# Substitutions in a minibinder against a MarR family regulator

The target was a DNA-binding MarR family transcriptional regulator from Microlunatus.

Target sequence: MTDLPDTLGFHLMRLGRAAGDRYADRLARLGLRPLHVRLLTAIRVAERAPQNEYAADLGMTSGSVVRLADDLERLGAIVRERDTDDRRRQFLVLTPIGEALLRNAVQAAIELDKELTRDLSAPAHARLARTLKRIGATLT

Starting binder sequence: SLEEAREALVKYREKLLEELIEAGVSPEKIARARNIFSIVIDDLDISDLEETKEAFRQYVDQIKKEN

Modelled complex:
Amino acid sequence: MTDLPDTLGFHLMRLGRAAGDRYADRLARLGLRPLHVRLLTAIRVAERAPQNEYAADLGMTSGSVVRLADDLERLGAIVRERDTDDRRRQFLVLTPIGEALLRNAVQAAIELDKELTRDLSAPAHARLARTLKRIGATLT
Amino acid sequence: SLEEAREALVKYREKLLEELIEAGVSPEKIARARNIFSIVIDDLDISDLEETKEAFRQYVDQIKKEN
Repeated sequence: MTDLPDTLGFHLMRLGRAAGDRYADRLARLGLRPLHVRLLTAIRVAERAPQNEYAADLGMTSGSVVRLADDLERLGAIVRERDTDDRRRQFLVLTPIGEALLRNAVQAAIELDKELTRDLSAPAHARLARTLKRIGATLT
Repeated sequence: SLEEAREALVKYREKLLEELIEAGVSPEKIARARNIFSIVIDDLDISDLEETKEAFRQYVDQIKKEN
């Protein structure tokens, strides 16, 4: 028996941290952090929304969104376009670089999933994914 | 064709990287630009070669402006 409890919840916390660290390592090769991917995804889904709407949608401060958007603009992943109807607003728009980076971030998640589950059969993988979704639904 | 578009982007990438070198941009920023451009070129499912070239141009111009 280890110094830590052998409960499912503790295993999930340890596995979640380890998987997140590995994903962050893979994203770093793209010049990205996980929060950049969250913002890129939100921009892709919204297509053209004002910058100030992302803070609430993502559960972040406005300052955090600004800093993440600055990073993405420096990477060429987004552009800011001024609202013709309200000059105080700027829209965040994905560029072809941003689209490619987001696709590669998704692919990195898929490849990590393959690494984590390489010893699982396809049915075992599907059962695990379903079970984790059920547990997740319980927590919300 | 997709192969021709990739070749054109590879040539354009080298041209843009030379511009960064000539502008005195740090080796770190040049390496990052090369990596990003290579990722985009490898992921080219984009139907618009010209839009991608414009994105590369804008990224390089931003780097030079901040230099």

All structures and binding outcomes described here were predicted by computation, and none was measured experimentally.

## 1. F56Y

The first trial introduced F56Y into helix 3 of the binder, and predicted affinity fell. Phe56 had rested against the target's Ile97, whereas the tyrosine variant could not be placed on the target with confidence. Tyrosine adds only a hydroxyl, which may have been hard to accommodate in a nonpolar setting without a hydrogen-bond partner. The starting design remained the template, the best design so far and the basis for the next substitution.

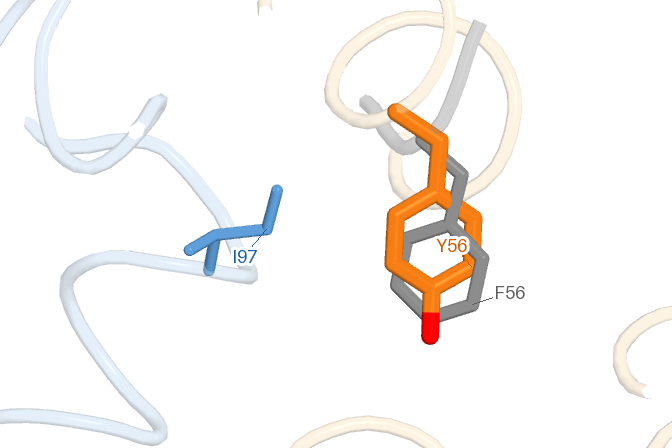
F56Y beside target Ile97, with the old side chain in gray, the new one in orange and the target residue in blue. These views use one predicted model apiece and draw its polar contacts as dashes; the discussion ignores those that don't recur across predictions.

## 2. Y12E

With Y12E, in helix 1, predicted affinity rose. Neither tyrosine nor glutamate made a persistent contact with the target, and elsewhere the binder's Tyr59 and Glu66 lost their packing against target Arg74. The contacts therefore did not explain the gain, although an effect on the binder's own fold or charge was possible. Glu12 was carried forward.

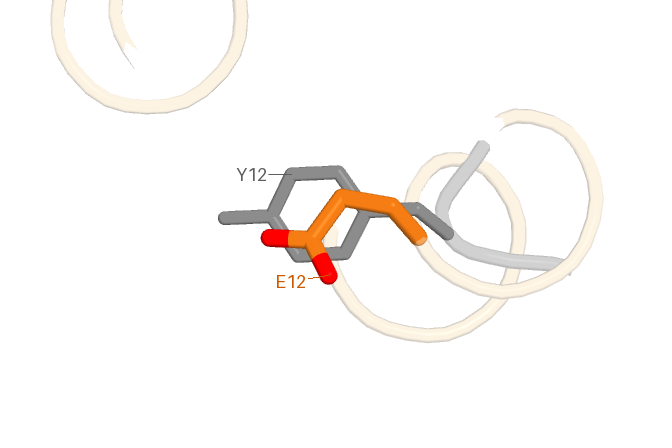
Y12E, with no target residue near enough to be drawn.

## 3. T52A

The helix 3 substitution T52A made the design less likely to bind, by the model. Threonine and alanine both only grazed the target's Pro96, so direct contact hardly differed. Alanine lacks the branched side chain of threonine, and that bulk may have supported local packing next to the interface. The template kept Thr52.

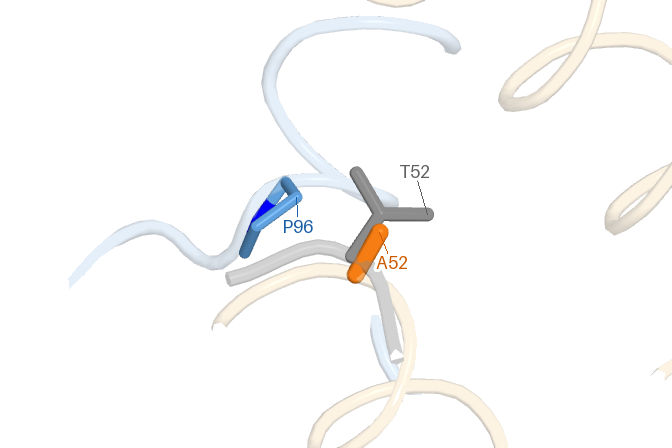
T52A near target Pro96.

## 4. I39L

Predicted affinity fell when I39L was made in helix 2. Ile39 had sat against the target's Leu101, while leucine made only glancing contact with target Leu30, Leu101 and Asn104. Packing was also lost between binder Ile36 and target Leu75, and between binder Asp43 and target Ala100. Because the two isomers share their size and nonpolar character, shape was the probable cause: moving the branch point seemed to loosen the fit along the helix. The substitution was discarded.

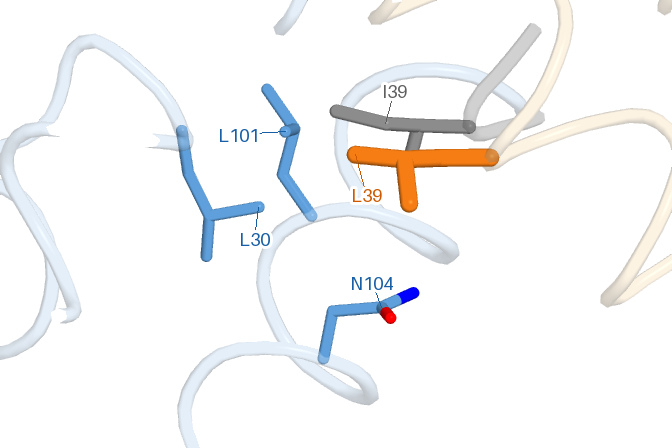
I39L with target Leu30, Leu101 and Asn104.

## 5. E66T

E66T, near the end of helix 3, left predicted affinity essentially unchanged. In this template Glu66 only brushed the target's Arg74, and threonine had no lasting target contact. Binder Ile36 also lost its contact with target Leu75. Although glutamate can pair with arginine, so marginal an encounter apparently contributed little. Glu66 stayed in the template.

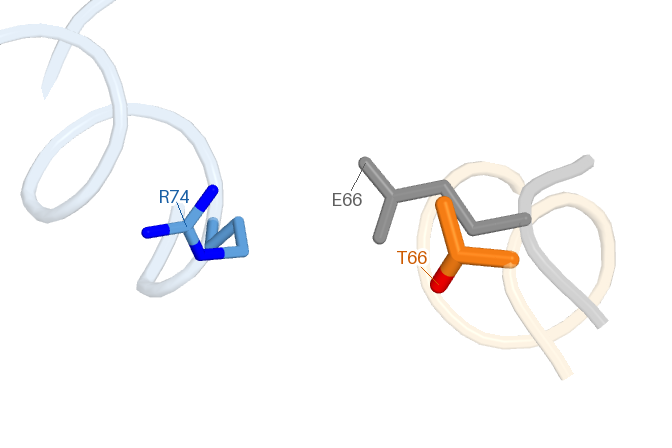
E66T near target Arg74.

## 6. A55S

By the model, the helix 3 variant A55S was about as likely to bind as the template. Ala55 had lain against the target's Pro96 and Ile97. Serine kept only the proline contact, while binder Ile39 gained one with target Leu30. The loss and the gain may have offset each other, and a small polar residue appeared tolerable here without offering an advantage. Ala55 was retained.

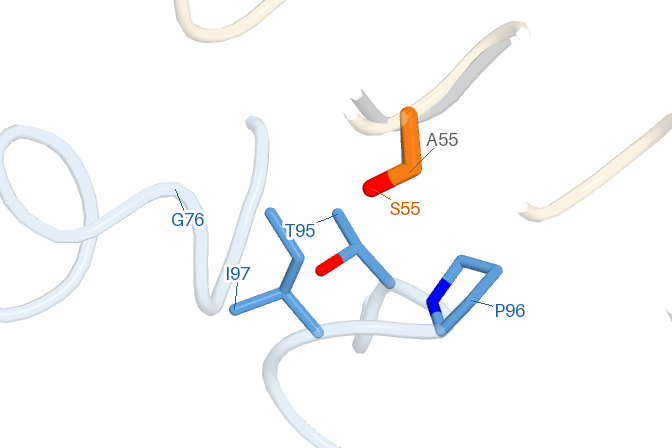
A55S with target Gly76, Thr95, Pro96 and Ile97.

## 7. R32Q

The substitution R32Q, in helix 2, raised predicted affinity. Glutamine, like arginine, made only slight contact with the target's Leu75, but binder Ile39 now reached target Leu30 and binder Glu66 settled against target Arg74. The target presents Arg29, Arg74 and Arg103 around this site, so removing a positive charge may have eased repulsion and let the binder seat more closely. The variant became the template, carrying Glu12 and Gln32.

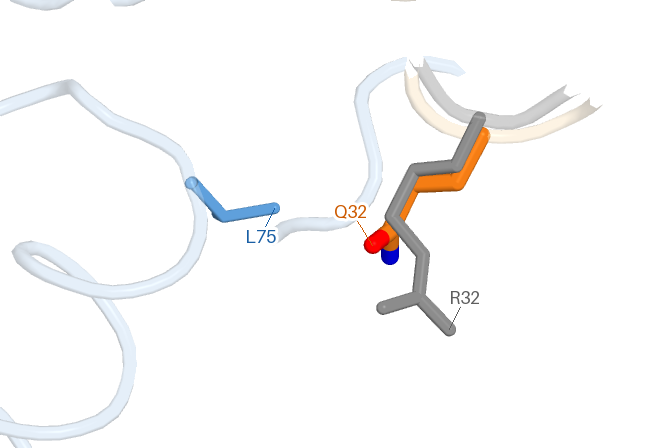
R32Q beside target Leu75.

## 8. I39K

I39K caused a large fall in predicted affinity. In the template, Ile39 nestled among the target's Leu30, Leu101 and Asn104, but with lysine no reliable bound arrangement emerged. Burying a charged amine between leucines would cost it its hydration without supplying a countercharge, which plausibly accounted for the result. Ile39 was kept.

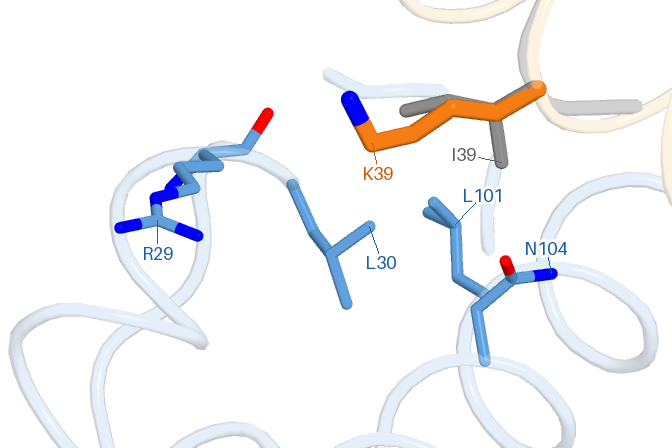
I39K laid onto the earlier design's pose, with target Arg29, Leu30, Leu101 and Asn104.

## 9. I39H and E51M

This trial combined I39H in helix 2 with E51M in helix 3, and the design was much less likely to bind, by the model. The binder shifted on the target. His39 left the site Ile39 had occupied to lie against target Arg103 and hydrogen-bond with it, while Met51 touched target Thr95 as well as Pro96, the former partner of Glu51.

In the new position, binder Glu28 formed a salt bridge with target Arg29, and binder Gln32 and Phe37 met target Leu30 and Ile97, respectively. However, binder Asn35 lost its hydrogen bond to the backbone of target Arg29, and binder Val40 and Asp43 parted from target Ala100. A polar ring may have suited the leucine patch poorly, but the effects of the two substitutions could not be separated. Neither was adopted.

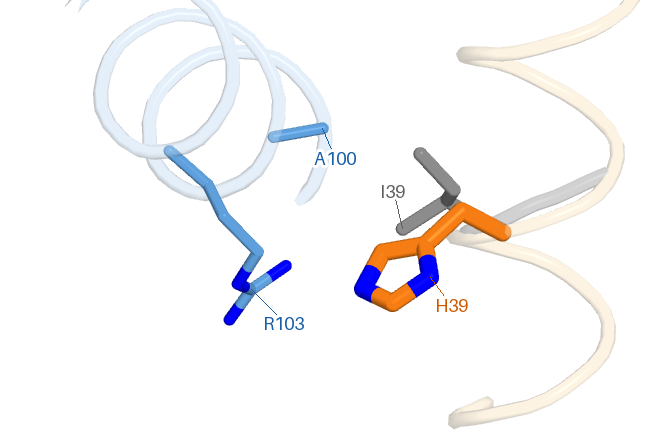
I39H with target Ala100 and Arg103, the old binder laid onto the new pose.

## 10. D43F

Predicted affinity dropped sharply with D43F, in helix 2. Asp43 had contacted the target's Ala100 and formed a salt bridge with its Arg103, whereas the placement of the phenylalanine variant was uncertain. A neutral aromatic ring cannot replace that charge pair, and its bulk may also have crowded the target helix. The template was left as it stood.

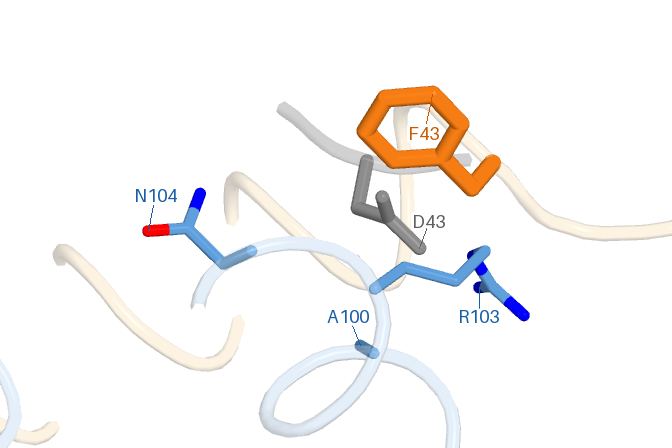
D43F with target Ala100, Arg103 and Asn104.

## 11. E51A and Y59F

E51A and Y59F were made together in helix 3, and predicted affinity rose. Glu51 had leaned on the target's Pro96, which alanine scarcely reached. Phe59 preserved the contacts of tyrosine with target Leu75, Gly76 and Ile97. A ring without a hydroxyl may have better suited this largely nonpolar surface, or trimming residue 51 may have eased the approach to the proline. Neither substitution could be credited alone, and both entered the template.

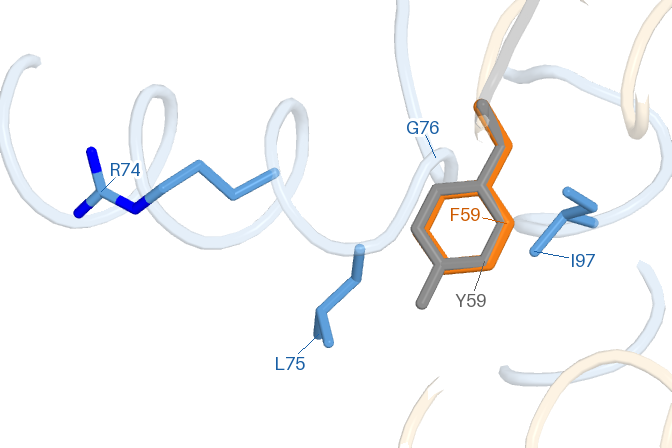
Y59F with target Arg74, Leu75, Gly76 and Ile97.

## 12. R6K and E22A

The paired helix 1 substitutions R6K and E22A lowered predicted affinity. Neither position engaged the target consistently, before or after. Elsewhere, binder Lys29 gained a hydrogen bond to the backbone of target Arg74, and binder Gln32 closed against target Leu75. These added contacts gave no explanation for the decline, and the pair was dropped.

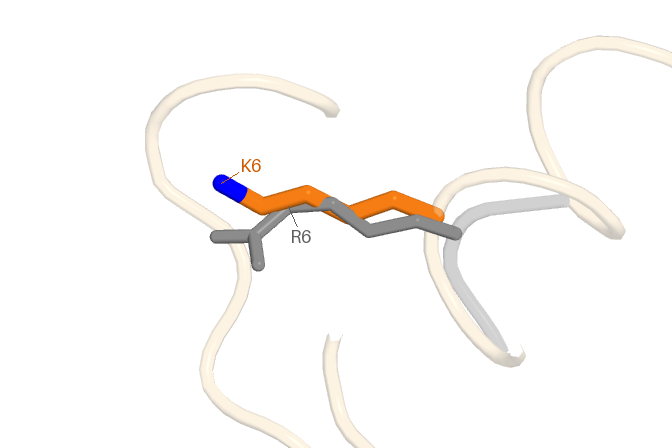
R6K, with no target residue close enough to appear.

## 13. A51F

A51F made binding far less likely, by the model. Phenylalanine pressed against the target's Pro96, which Ala51 had only skimmed, so fuller contact did not mean a better design. A rigid proline in a helix offers little give, and the large ring may have hindered the seating of the rest of the binder. Ala51 remained.

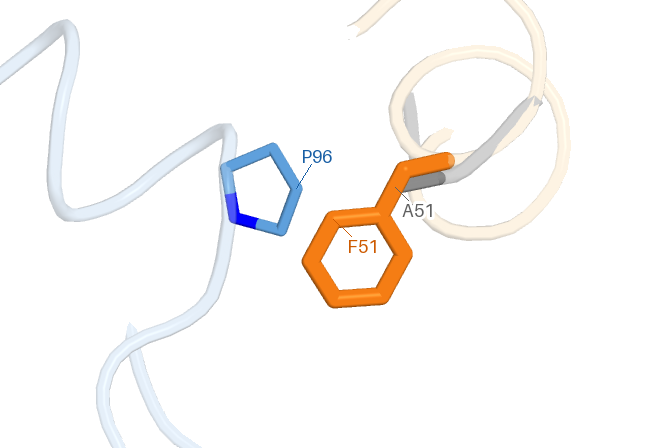
A51F beside target Pro96.

## 14. A51V

With A51V, predicted affinity fell steeply. Valine made closer contact with the target's Pro96 than alanine had, but binder Ala55, a turn along the helix, lost contact with target Ile97. Size alone was an incomplete explanation, since earlier templates had accommodated the flexible Glu51. Taken with A51F, the result suggested that stiff, nonpolar bulk here disturbed the fit of helix 3. The template again kept alanine.

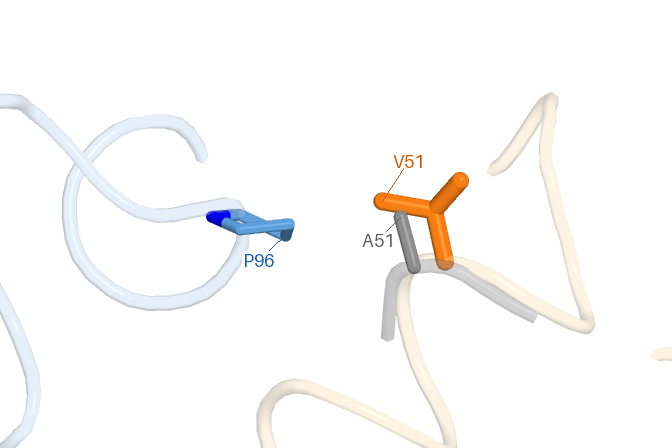
A51V beside target Pro96.

## 15. I39M and F59D

Combining I39M with F59D produced a large drop in predicted affinity. Ile39 had engaged the target's Leu30, Leu101 and Asn104, and Phe59 had covered its Leu75, Gly76 and Ile97. The variant yielded no dependable complex. Aspartate put a short, charged group in place of a ring on nonpolar surface, and methionine exchanged a branched shape for a flexible chain. Either or both could have been responsible, and neither was carried forward.

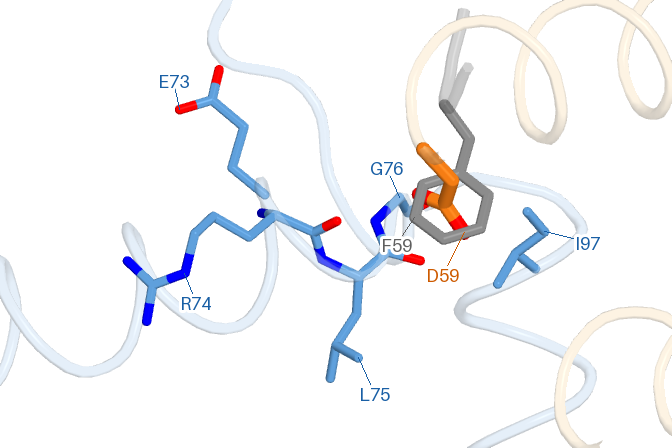
F59D with target Glu73, Arg74, Leu75, Gly76 and Ile97.

## 16. F56W and E66L

The helix 3 variant bearing F56W and E66L was less likely to bind, by the model. Trp56 maintained the contact with target Ile97, which binder Ile36 now also touched, while Leu66 lost the contact Glu66 had made with target Arg74. Since F56Y had been unfavorable and E66T neutral, the enlarged ring was a reasonable suspect. Those trials used earlier templates, however, and this one isolated neither substitution. Both were set aside.

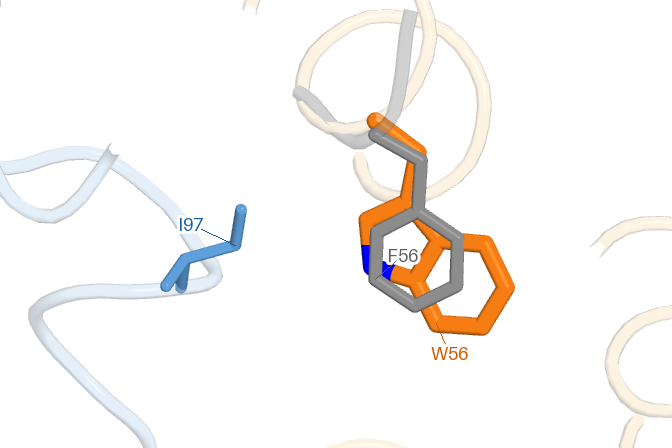
F56W beside target Ile97.

## 17. D43E

D43E lowered predicted affinity by a wide margin. Glutamate preserved both the contact with target Ala100 and the salt bridge with target Arg103, and added a hydrogen bond to target Asn104. Binder Ile39 meanwhile lost contact with that asparagine, and binder Ile36 gained contact with target Ile97. The extra methylene may have disturbed the packing around Ile39, although the contacts did not readily explain so large a fall. Asp43 was retained.

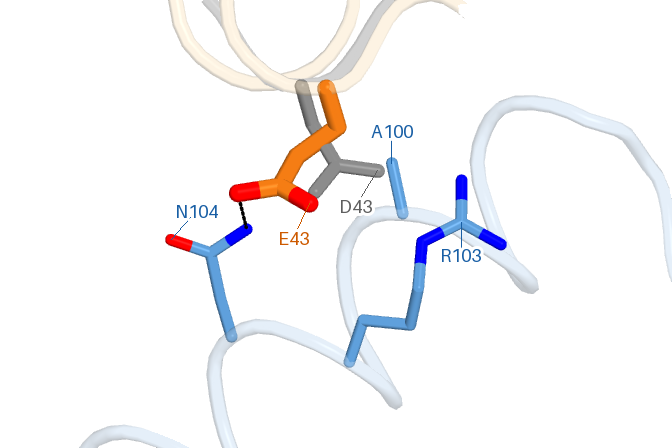
D43E with target Ala100, Arg103 and Asn104.

## 18. T52V

Predicted affinity rose with T52V. Valine, like threonine, lay only at the fringe of the target's Pro96. Elsewhere, binder Lys29 gained a hydrogen bond to the backbone of target Arg74, and binder Gln32 drew against target Leu75, but the same gains had accompanied a fall in trial 12. Valine keeps the branching of threonine while replacing its hydroxyl with a methyl. Together with T52A, this suggested that a branched, preferably nonpolar side chain supported local packing. Val52 joined the template.

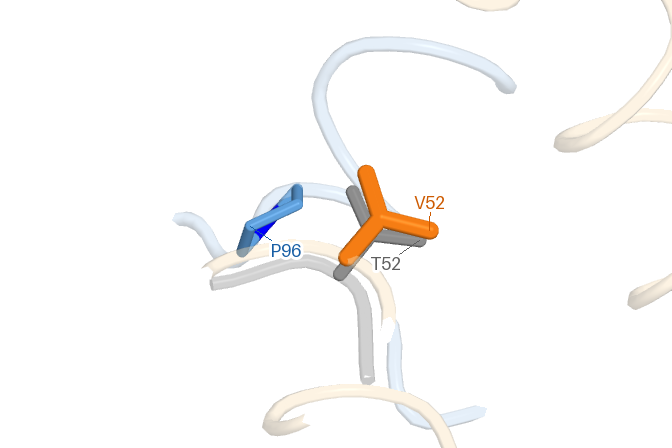
T52V near target Pro96.

## The final design and what the target favored

The best design came from trial 18 and carried Y12E, R32Q, E51A, T52V and Y59F. Its predicted affinity was far above that of the starting binder, and its interface was modelled with confidence.

Final binder sequence: SLEEAREALVKEREKLLEELIEAGVSPEKIAQARNIFSIVIDDLDISDLEAVKEAFRQFVDQIKKEN

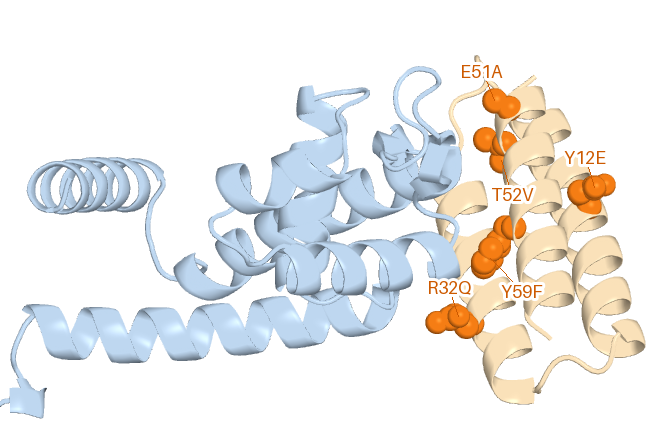
The whole final complex, with the target in pale blue, the binder in pale orange and the side chains that differ from the start as orange spheres.

The predictions favored a closely fitted nonpolar face on binder helices 2 and 3. On helix 2, Ile39 met target Leu30, Leu101 and Asn104, while binder Ile36 and Val40 together covered target Leu75, Ile97 and Ala100. From helix 3, Ala55, Phe56 and Phe59 converged on target Ile97. Isoleucine was preferred at position 39 and phenylalanine at 56, a small residue sufficed at 55, and every template had an aromatic ring at 59.

Polar contacts bordered this face. Binder Asp43 paired with target Arg103, and the short acid was strongly preferred. Binder Lys29, Asn35 and Gln62, which were never varied, hydrogen-bonded to the target backbone at Arg74, Arg29 and Glu73, respectively. At the margins, the predictions favored neutral glutamine at binder position 32, alanine at 51 and valine at 52, along with glutamate at 12 away from the interface. They argued against charge or altered branching at 39, larger rings at 56, a longer or aromatic side chain at 43, and stiff nonpolar bulk at 51.